# Mutating an antibody Fv against a G3BP-like NTF2 domain

The target was the NTF2 domain of the putative G3BP-like protein from Schizosaccharomyces pombe.

Target sequence: IGWMFVQEYYTYLNKEPNRLHCFYTKKSTLIHGDEGESISLCHGQQEIHNKILDLDFQNCKVLISNVDSLASSNGGIVIQVLGEMSNKGKLSRKFAQTFFLAEQPNGYFVLNDIFRF

Starting Fv, numbered sequentially along each chain: VH: EVQLVESGGGLVQPGGSLRLSCAASGFTDNSFFMNWVRQAPGKGLEWVGEILVGPIISTTHYAESVKGRFTISRDDSKNSLYLQMNSLKTEDTAVYYCARLTIEFDPSRGRYYTFIPWGQGTTVTVSS VL: DIVMTQTPLSLSVTPGQPASISCKSSQSLLSNKGRNLLNWVLQKPGQSPQRLIYEGSNRDSGVPDRFSGSGSGTDFTLKISRVEAEDVGVYYCMQYLFFLTFGQGTKLEIK

Structure prediction before any mutation:
């Protein structure tokens, strides 16, 4: 599940970032920023969609170093990704991204998303 | 070759329930977006909801007017999607269409979203 | 939600004359790849809706040259250079940047 989700997510990030908001729900939360940056939490699909658009992913390439996944409460899954990300052809930057996937009848949705360079 | 066929419409009393089906054929995608759209008599087109179907991720979203009463679901063993409509109101009287958003490739334009032509729809009438 | 506003809501045109329909969105529909996520859809009398224009300005297969779409971001226009009897119906703009929403529709009639 972990590697399949990571492949699904970063494929959309590369190919159709404007549709990533569909991975989340109105209960979802997202943090995206640099190490040490003080930033506000995005809550719900609209704020998450706006944040993803503001990040302006264009031909964003991701090289994955590690994917760890752990089963958690209520059928949820914690996923941690370590890798490097190059957006707009710029120099790659190392990142860590942590997802919590919550279970629903036909699959999962991203309940929590934490991204730091 | 790609087709979407809606079915399951009918006459129902207020407060009743009905389940619509959307059968898809000619699609090979592992991941797609499917939408329900309705049109009340003499009115315009209104979005009802969307389901994302993917290998791991599956999410549903609804217009405020139907949230809590309508549910979109997928049959895991079939190429069918459902719209379960509960607590129906006279305002829900409409022709219901399903429509699929997918990405196509054109050598001159690259990748673009397409909205598959809608079938004839299925009619739901909610009246006493 | 993204609100789509069409004007006019009704249009009566002499055959052979031009027609123009405006669509404005409450938010920019321009994707991060520079594409406008807006379609124009025609519903002829007694028929299901059909796509005419995708991504703001591209004609669908089989759509006559007299139809053209223009605009970007929040302001879009559909033009018919010479209206014909077969063009009668209701025209909708539709955004798909954040779910789907439709304009109110513009009913085109022949005088």
């Amino acid at each position: 599940i972990g590697w399949m989700f990571v492949q699904e997510y970063y494929t959309y990030l590369n190919k159709e970032p404007n549709r990533l908001h569909c991975f989340y729900t109105k209960k979802s939360t997202l943090i995206h920023g640099d190490e040490g940056e003080s930033i506000s939490l995005c809550h719900g699909q609209q704020e998450i969609h706006n944040k993803i658009l503001d990040l302006d992913f264009q031909n964003c390439k991701v090289l994955i170093s590690n994917v760890d996944s752990l089963a958690s409460s209520n059928g949820g899954i914690v996923i941690q990704v370590l890798g490097e990300m190059s957006n707009k052809g710029k120099l790659s930057r190392k990142f860590a991204q942590t997802f919590f996937l919550a279970e629903q009848p036909n699959g999962y949705f991203v309940l929590n998303d934490i991204f730091r360079f | 070759e790609v087709q979407l066929v809606e079915s399951g419409g009918g006459l129902v009393q207020p407060g009743g329930s009905l389940r619509l089906s959307c059968a898809a054929s000619g699609f090979t995608d592992n991941s797609f977006f499917m939408n329900w759209v309705r049109q009340a008599p003499g009115k315009g087109l209104e979005w009802v909801g969307e389901i994302l179907v993917g290998p791991i991720i599956s999410t549903t979203h609804y217009a405020e007017s139907v949230k809590g009463r309508f549910t979109i679901s997928r049959d895991d063993s079939k190429n069918s999607l459902y719209l379960q409509m509960n607590s129906l109101k006279t305002e829900d009287t409409a022709v219901y269409y399903c429509a699929r958003l997918t990405i196509e490739f054109d050598p001159s334009r690259g990748r673009y979203y397409t909205f598959i032509p809608w079938g004839q729809g299925t009619t739901v009438t909610v009246s006493s | 939600d993204i609100v789509m506003t069409q004007t006019p809501l009704s249009l009566s045109v002499t055959p052979g004359q031009p027609a123009s329909i405006s669509c404005k969105s409450s938010q920019s529909l321009l994707s991060n790849k520079g594409r406008n996520l807006l379609n124009w859809v025609l519903q002829k009398p007694g028929q299901s809706p059909q796509r005419l224009i995708y991504e703001g300005s591209n004609r669908d297969s089989g759509v006559p040259d007299r139809f053209s779409g223009s605009g970007s971001g929040t302001d879009f226009t559909l033009k018919i250079s010479r209206v014909e009897a077969e063009d009668v119906g209701v025209y909708y703009c539709m955004q798909y940047l954040f779910f789907l929403t439709f304009g109110q529709g513009t009913k085109l009639e022949i005088k």

All structures and binding effects described here were predicted by computation, and none was measured.

## The heavy chain along the target's first helix and sheet

The first design combined heavy S58→Y, light N32→S and light F98→Y, and its predicted binding was weaker than that of the starting sequence. Heavy Y58, in CDR-H2, kept the backbone pairing with target Y108 and added hydrogen bonds to target Q104 and N106. Light S32 traded target P17 for D56, while light Y98 lost target Q46. Elsewhere, the heavy chain gave up some packing on target I1, E8 and Y12. No single mutation could be blamed, and the start remained the parent sequence.

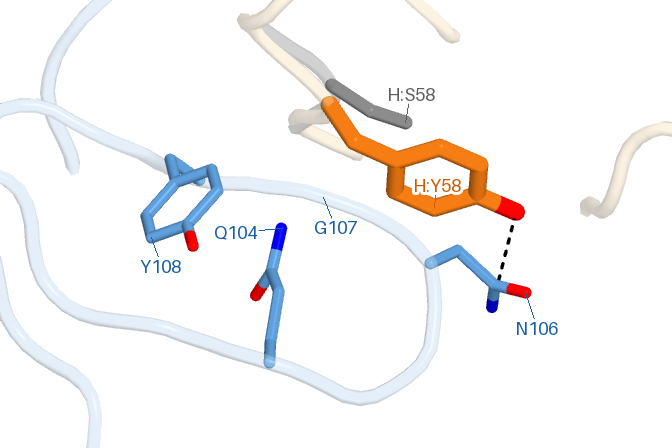
Heavy S58→Y beside target Q104, N106, G107 and Y108, with the old side chain gray, the new one orange and target residues blue. These views use one predicted model apiece and draw its polar contacts as dashes; some don't hold up in repeat predictions, and the text doesn't count them.

Heavy S31→L with light Q27→H left predicted binding about the same. In CDR-H1, the serine's hydrogen bond to target Y12 gave way to leucine packing against target E8, Y12 and F23, plausibly an even exchange of polar for nonpolar contact. Light position 27 made no lasting contact with either side chain. Neither mutation was kept.

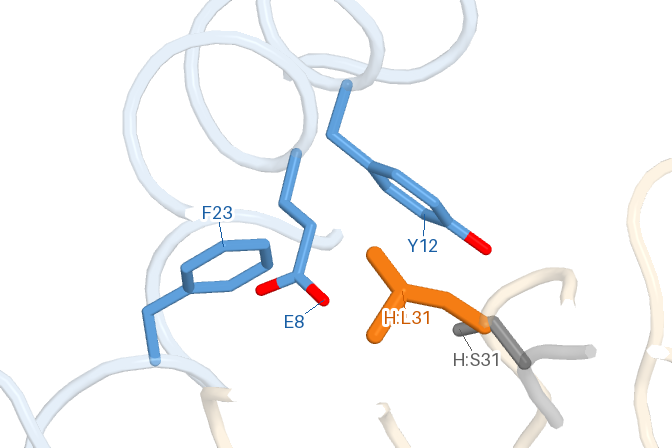
Heavy S31→L with target E8, Y12 and F23.

Heavy P55→D, made alone, probably came out behind in the prediction. The proline had rested against target E8, whereas the aspartate reached it through a backbone hydrogen bond. Bringing a carboxylate near a glutamate may have been unfavorable, as may losing the proline's restraint on CDR-H2. The proline stayed.

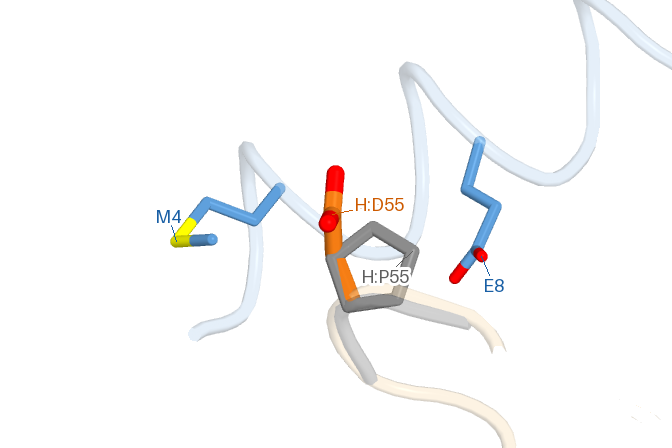
Heavy P55→D near target M4 and E8.

Heavy I56→Y together with heavy I103→H was predicted to impair binding severely. Heavy I56 had nestled among target I1, M4, F5 and Y108 while pairing its backbone with Y108, and heavy I103, in CDR-H3, had lain against target E16. The mutant could not be placed reliably on the target, so there were no new contacts to interpret. Tyrosine may have been too bulky for that hydrophobic site, although the histidine could also have contributed. Both were discarded.

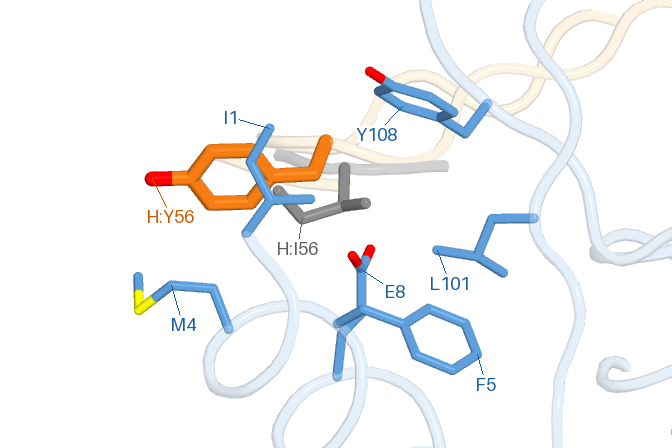
Heavy I56→Y among target I1, M4, F5, E8, L101 and Y108.

## Around target R19, F23 and H49

The next design carried heavy F115→R, light S31→D and light Y96→D, and it was predicted to improve binding. In CDR-L3, light D96 retained the backbone hydrogen bond to target R19 and added a salt bridge to it, while heavy E50 lost its own bridge to that arginine. Light D31 touched target N18 but sat near the like charge of target E16. Heavy position 115 had no stable contact before or after, and the heavy chain picked up contacts with target N106 elsewhere.

An aspartate suits the positively charged guanidinium of an arginine, so the new pairing was an attractive explanation, but it was never tested alone. All three mutations entered the parent sequence.

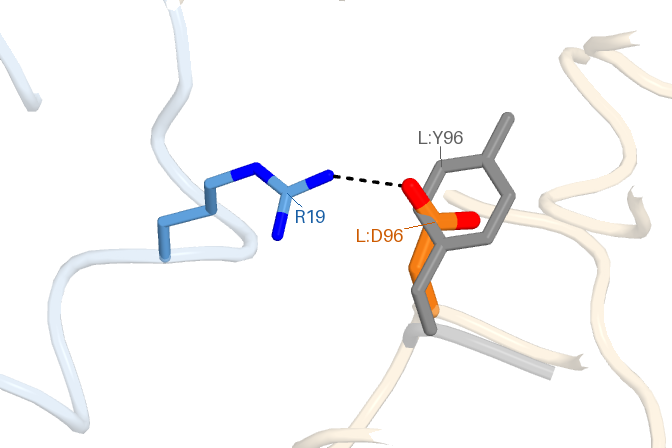
Light Y96→D beside target R19.

With heavy L52→F and heavy S58→V, predicted binding was stronger than for that new parent sequence. Heavy F52 kept the leucine's contacts with target C22 and F23 and extended to target Y12, a natural setting for an aromatic ring. Heavy V58 preserved its backbone hydrogen bonds to target Q104 and Y108 and spread its packing from target N106 to G107. Being β-branched, valine may also have favored the extended backbone used in this pairing. Both mutations were carried forward, although heavy I56 and I57 lost their backbone hydrogen bonds to target E8.

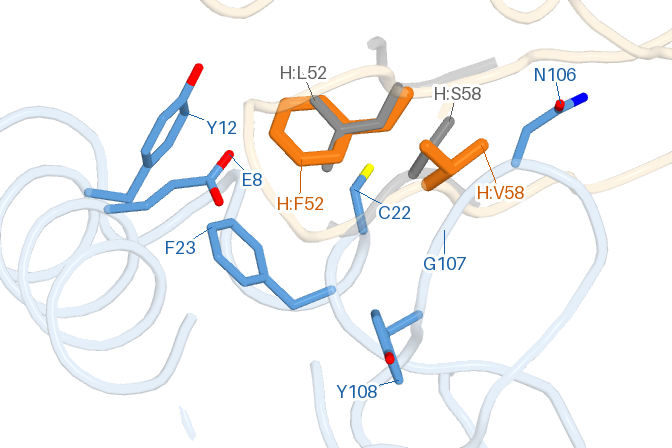
Heavy S58→V and L52→F with target E8, Y12, C22, F23, N106, G107 and Y108.

Light L97→F, on its own, was predicted to boost binding. The leucine in CDR-L3 had only grazed target N18, H21 and H49, while the phenylalanine settled against target H49 and L53. Those residues lie about a helical turn apart, and the larger ring presumably covered a surface that leucine could hardly reach. Light K33 also gained contact with target P17, so nearby adjustments may have contributed. Light F97 joined the parent sequence.

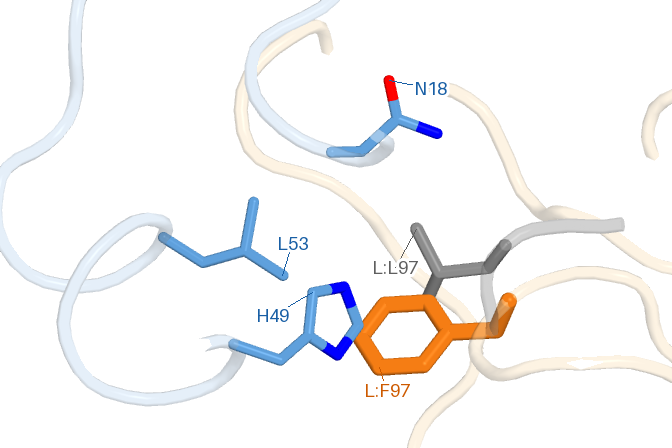
Light L97→F near target N18, H49 and L53.

Heavy E50→F and heavy G54→Q together made little difference to predicted binding. Heavy F50 packed against target C22, which the glutamate had merely brushed. Heavy Q54 turned a marginal approach to target E8 into a hydrogen bond and also reached target Y12 and F23. Losses elsewhere may have offset these gains: heavy S31 released target Y12, and heavy V58 released target Q104 and N106. The parent sequence was unchanged.

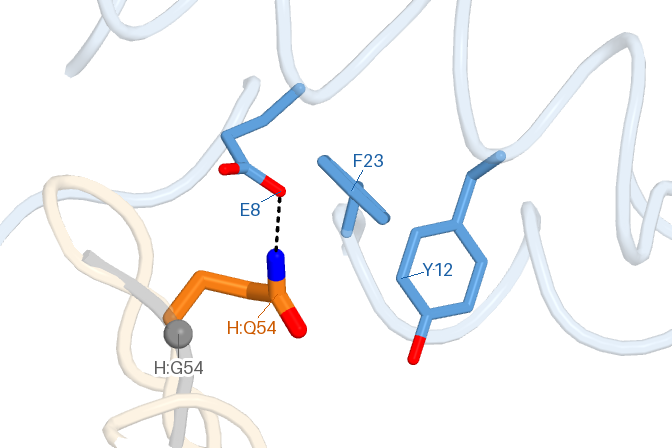
Heavy G54→Q with target E8, Y12 and F23.

## The CDR-H2 tip and the light-chain loops

A design pairing heavy I56→V with light F97→S came out about level in the prediction and was not adopted. The shorter valine lost target I1 but held target M4, F5 and Y108, along with the backbone pairing. Light S97 gave up the packing on target H49 and L53 and only skimmed the surface. Given the earlier gain from phenylalanine, the contacts did not explain this tolerance, and the ring could not be called essential.

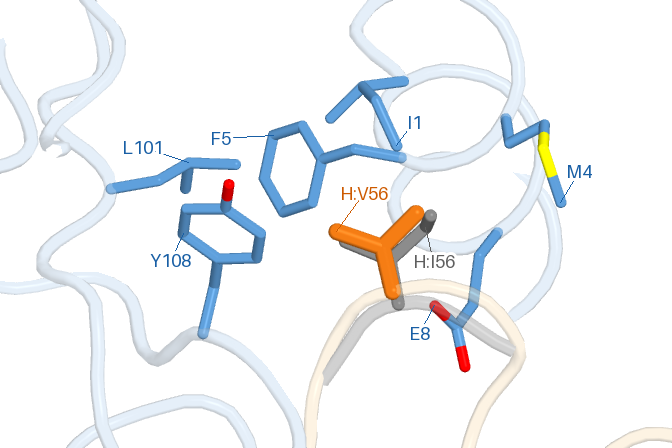
Heavy I56→V among target I1, M4, F5, E8, L101 and Y108.

Light N32→S by itself had no appreciable effect on predicted binding. At this CDR-L1 position, serine reproduced the asparagine's packing on target D56, its hydrogen bond to the backbone of target F57 and its backbone hydrogen bond to target Q58. Either small polar residue apparently served, and asparagine was retained.

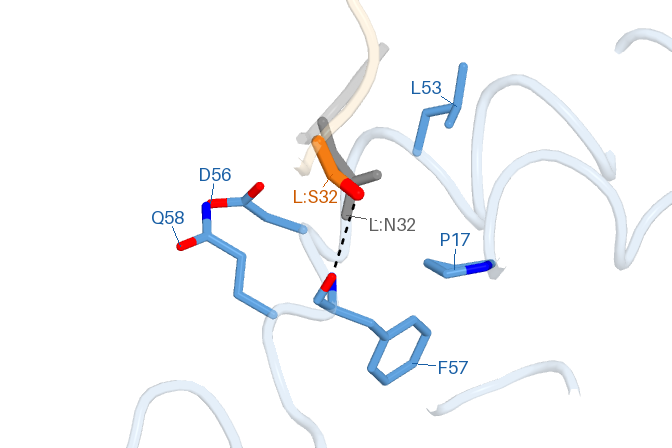
Light N32→S near target P17, L53, D56, F57 and Q58.

Heavy I57→M combined with light R35→D was predicted to diminish binding. Methionine met the same aromatic cluster as isoleucine, target F5, F23, Y108 and F109, but neighboring heavy I56 lost its packing on target M4 and Y108. Light R35 had formed a salt bridge with target E16 and a hydrogen bond with target N18, and the shorter, oppositely charged aspartate made neither. The cost could have come from the disturbed CDR-H2 tip, the missing arginine or both, and the pair was dropped.

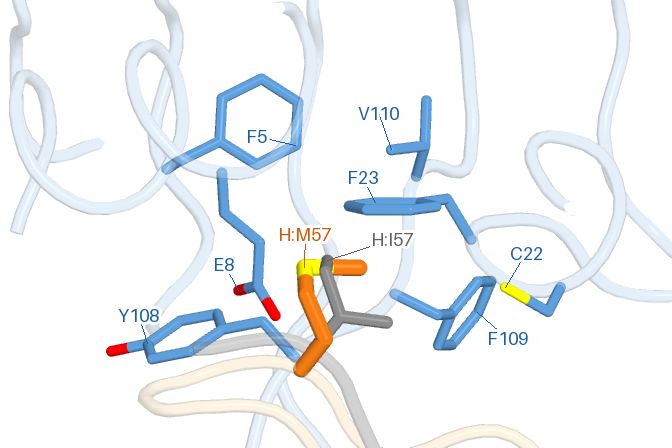
Heavy I57→M with target F5, E8, C22, F23, Y108, F109 and V110.

Light R35→H with light F98→N scored below the parent sequence in the prediction and was set aside. Histidine, like aspartate, failed to replace the arginine's contacts with target E16 and N18. Light F98 had lain across target H21, Q45, Q46 and H49, whereas asparagine hydrogen-bonded to H21 and Q46 and packed only against H49. Both designs lacking light R35 had thus fallen behind, suggesting that it mattered, though each carried a second mutation.

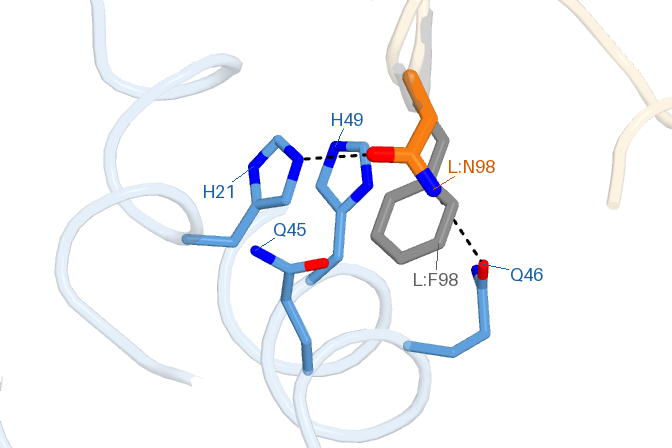
Light F98→N beside target H21, Q45, Q46 and H49.

For heavy I57→V plus light F98→Y, predicted binding was essentially unchanged. Valine still touched target F5 and F23 but no longer reached target Y108 and F109. Tyrosine preserved most of the ring's packing, losing target Q45 while adding a hydrogen bond to the backbone of target Q46. These conservative mutations may each have been tolerated, or their effects may have canceled. Neither was carried forward.

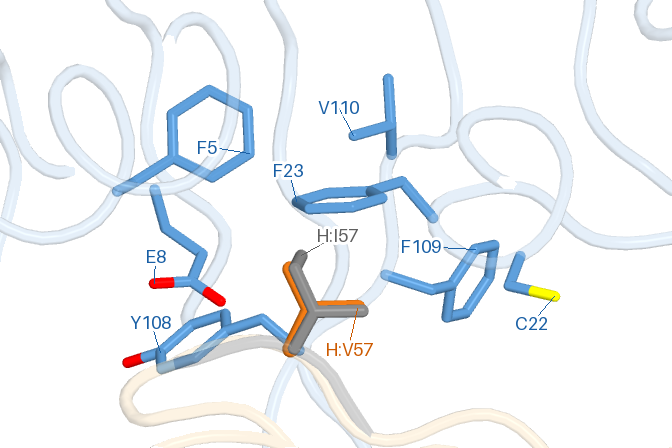
Heavy I57→V with target F5, E8, C22, F23, Y108, F109 and V110.

## The backbone pairing at target Y108 and the surface at K15

Heavy V58→S and light N32→S together came out behind in the prediction, so the parent sequence stood. Heavy S58 maintained the backbone hydrogen bonds to target Q104 and Y108 but lost the packing on target N106 and G107. Light S32 gained target L53 and lost its hydrogen bond to target F57. Because the light mutation alone had been neutral, removal of the valine was the likelier cause, suggesting that its side chain added something beyond the backbone pairing.

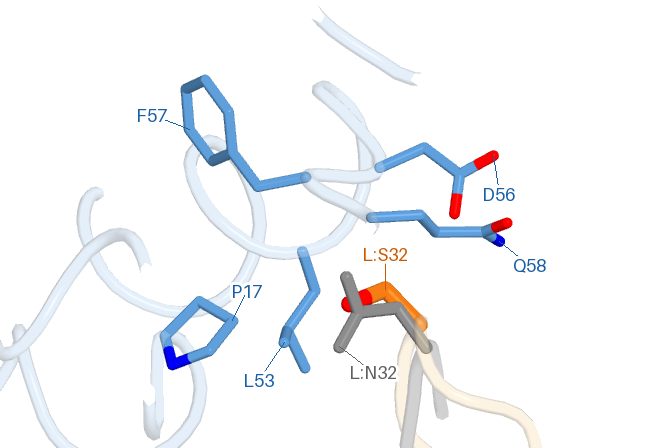
Light N32→S alongside target P17, L53, D56, F57 and Q58.

Heavy Y112→W, in CDR-H3, was predicted to bind about as well as the parent sequence. Both rings leaned on target K15, and the larger indole found no additional partner. Extra aromatic surface seemed to offer little here, and the tyrosine stayed.

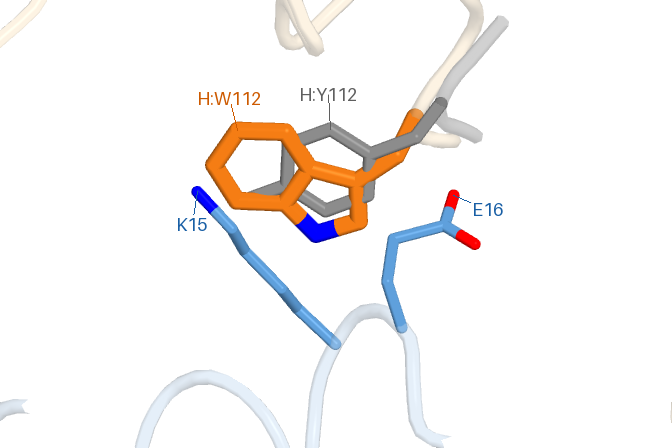
Heavy Y112→W beside target K15 and E16.

When heavy I56→V was combined with light N32→S, predicted binding was slightly weaker. Valine kept all the isoleucine's partners this time, including target I1. Light S32 again exchanged the hydrogen bond to target F57 for contact with target L53, and heavy V58 lost its backbone hydrogen bond to target Q104. Each mutation had appeared in a neutral design, so small costs may have accumulated. Neither was kept.

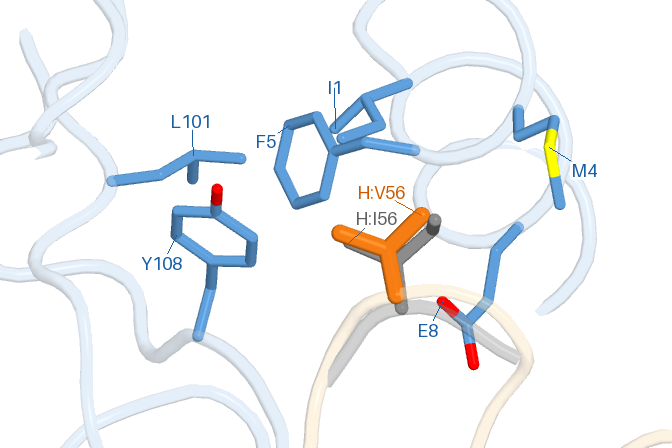
Heavy I56→V surrounded by target I1, M4, F5, E8, L101 and Y108.

## The whole interface

The best design was the parent sequence established by light L97→F. It also carried heavy L52→F, S58→V and F115→R, and light S31→D and Y96→D. Its predicted binding was far stronger than that of the start, and its interface was modelled with confidence.

Final Fv: VH: EVQLVESGGGLVQPGGSLRLSCAASGFTDNSFFMNWVRQAPGKGLEWVGEIFVGPIIVTTHYAESVKGRFTISRDDSKNSLYLQMNSLKTEDTAVYYCARLTIEFDPSRGRYYTRIPWGQGTTVTVSS VL: DIVMTQTPLSLSVTPGQPASISCKSSQSLLDNKGRNLLNWVLQKPGQSPQRLIYEGSNRDSGVPDRFSGSGSGTDFTLKISRVEAEDVGVYYCMQDFFFLTFGQGTKLEIK

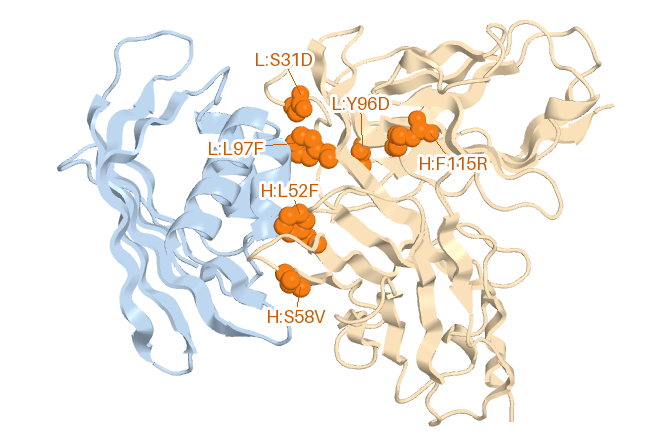
The final complex, with the target pale blue, the binder pale orange and side chains that differ from the start shown as orange spheres.

In the heavy chain, the predictions favored a hydrophobic CDR-H2 whose backbone paired with target Y108. Branched aliphatic residues at heavy 56 and 57 suited the patch formed by target M4, F5, F23, Y108 and F109, with valine tolerated in some combinations but showing no advantage over isoleucine. Valine was preferred at heavy 58, against target N106 and G107, and it arrived together with a phenylalanine at heavy 52 that spanned target Y12, C22 and F23.

In the light chain, they favored complementary charges, with aspartate at light 96 facing target R19 and arginine at light 35 facing target E16, although neither was tested in isolation. Aromatic rings at light 97 to 99 covered target H21, Q45, Q46, H49 and L53. Of these, light F97 gave a predicted gain over leucine by itself, yet was dispensable in one combination. A small polar residue sufficed at light 32.

The predictions argued against combinations that put tyrosine at heavy 56 or 58, returned heavy 58 to serine or removed light R35, and more tentatively against aspartate at heavy 55 beside target E8. Heavy H103, heavy M57 and light N98 appeared only in designs that fell behind, so they also deserved caution.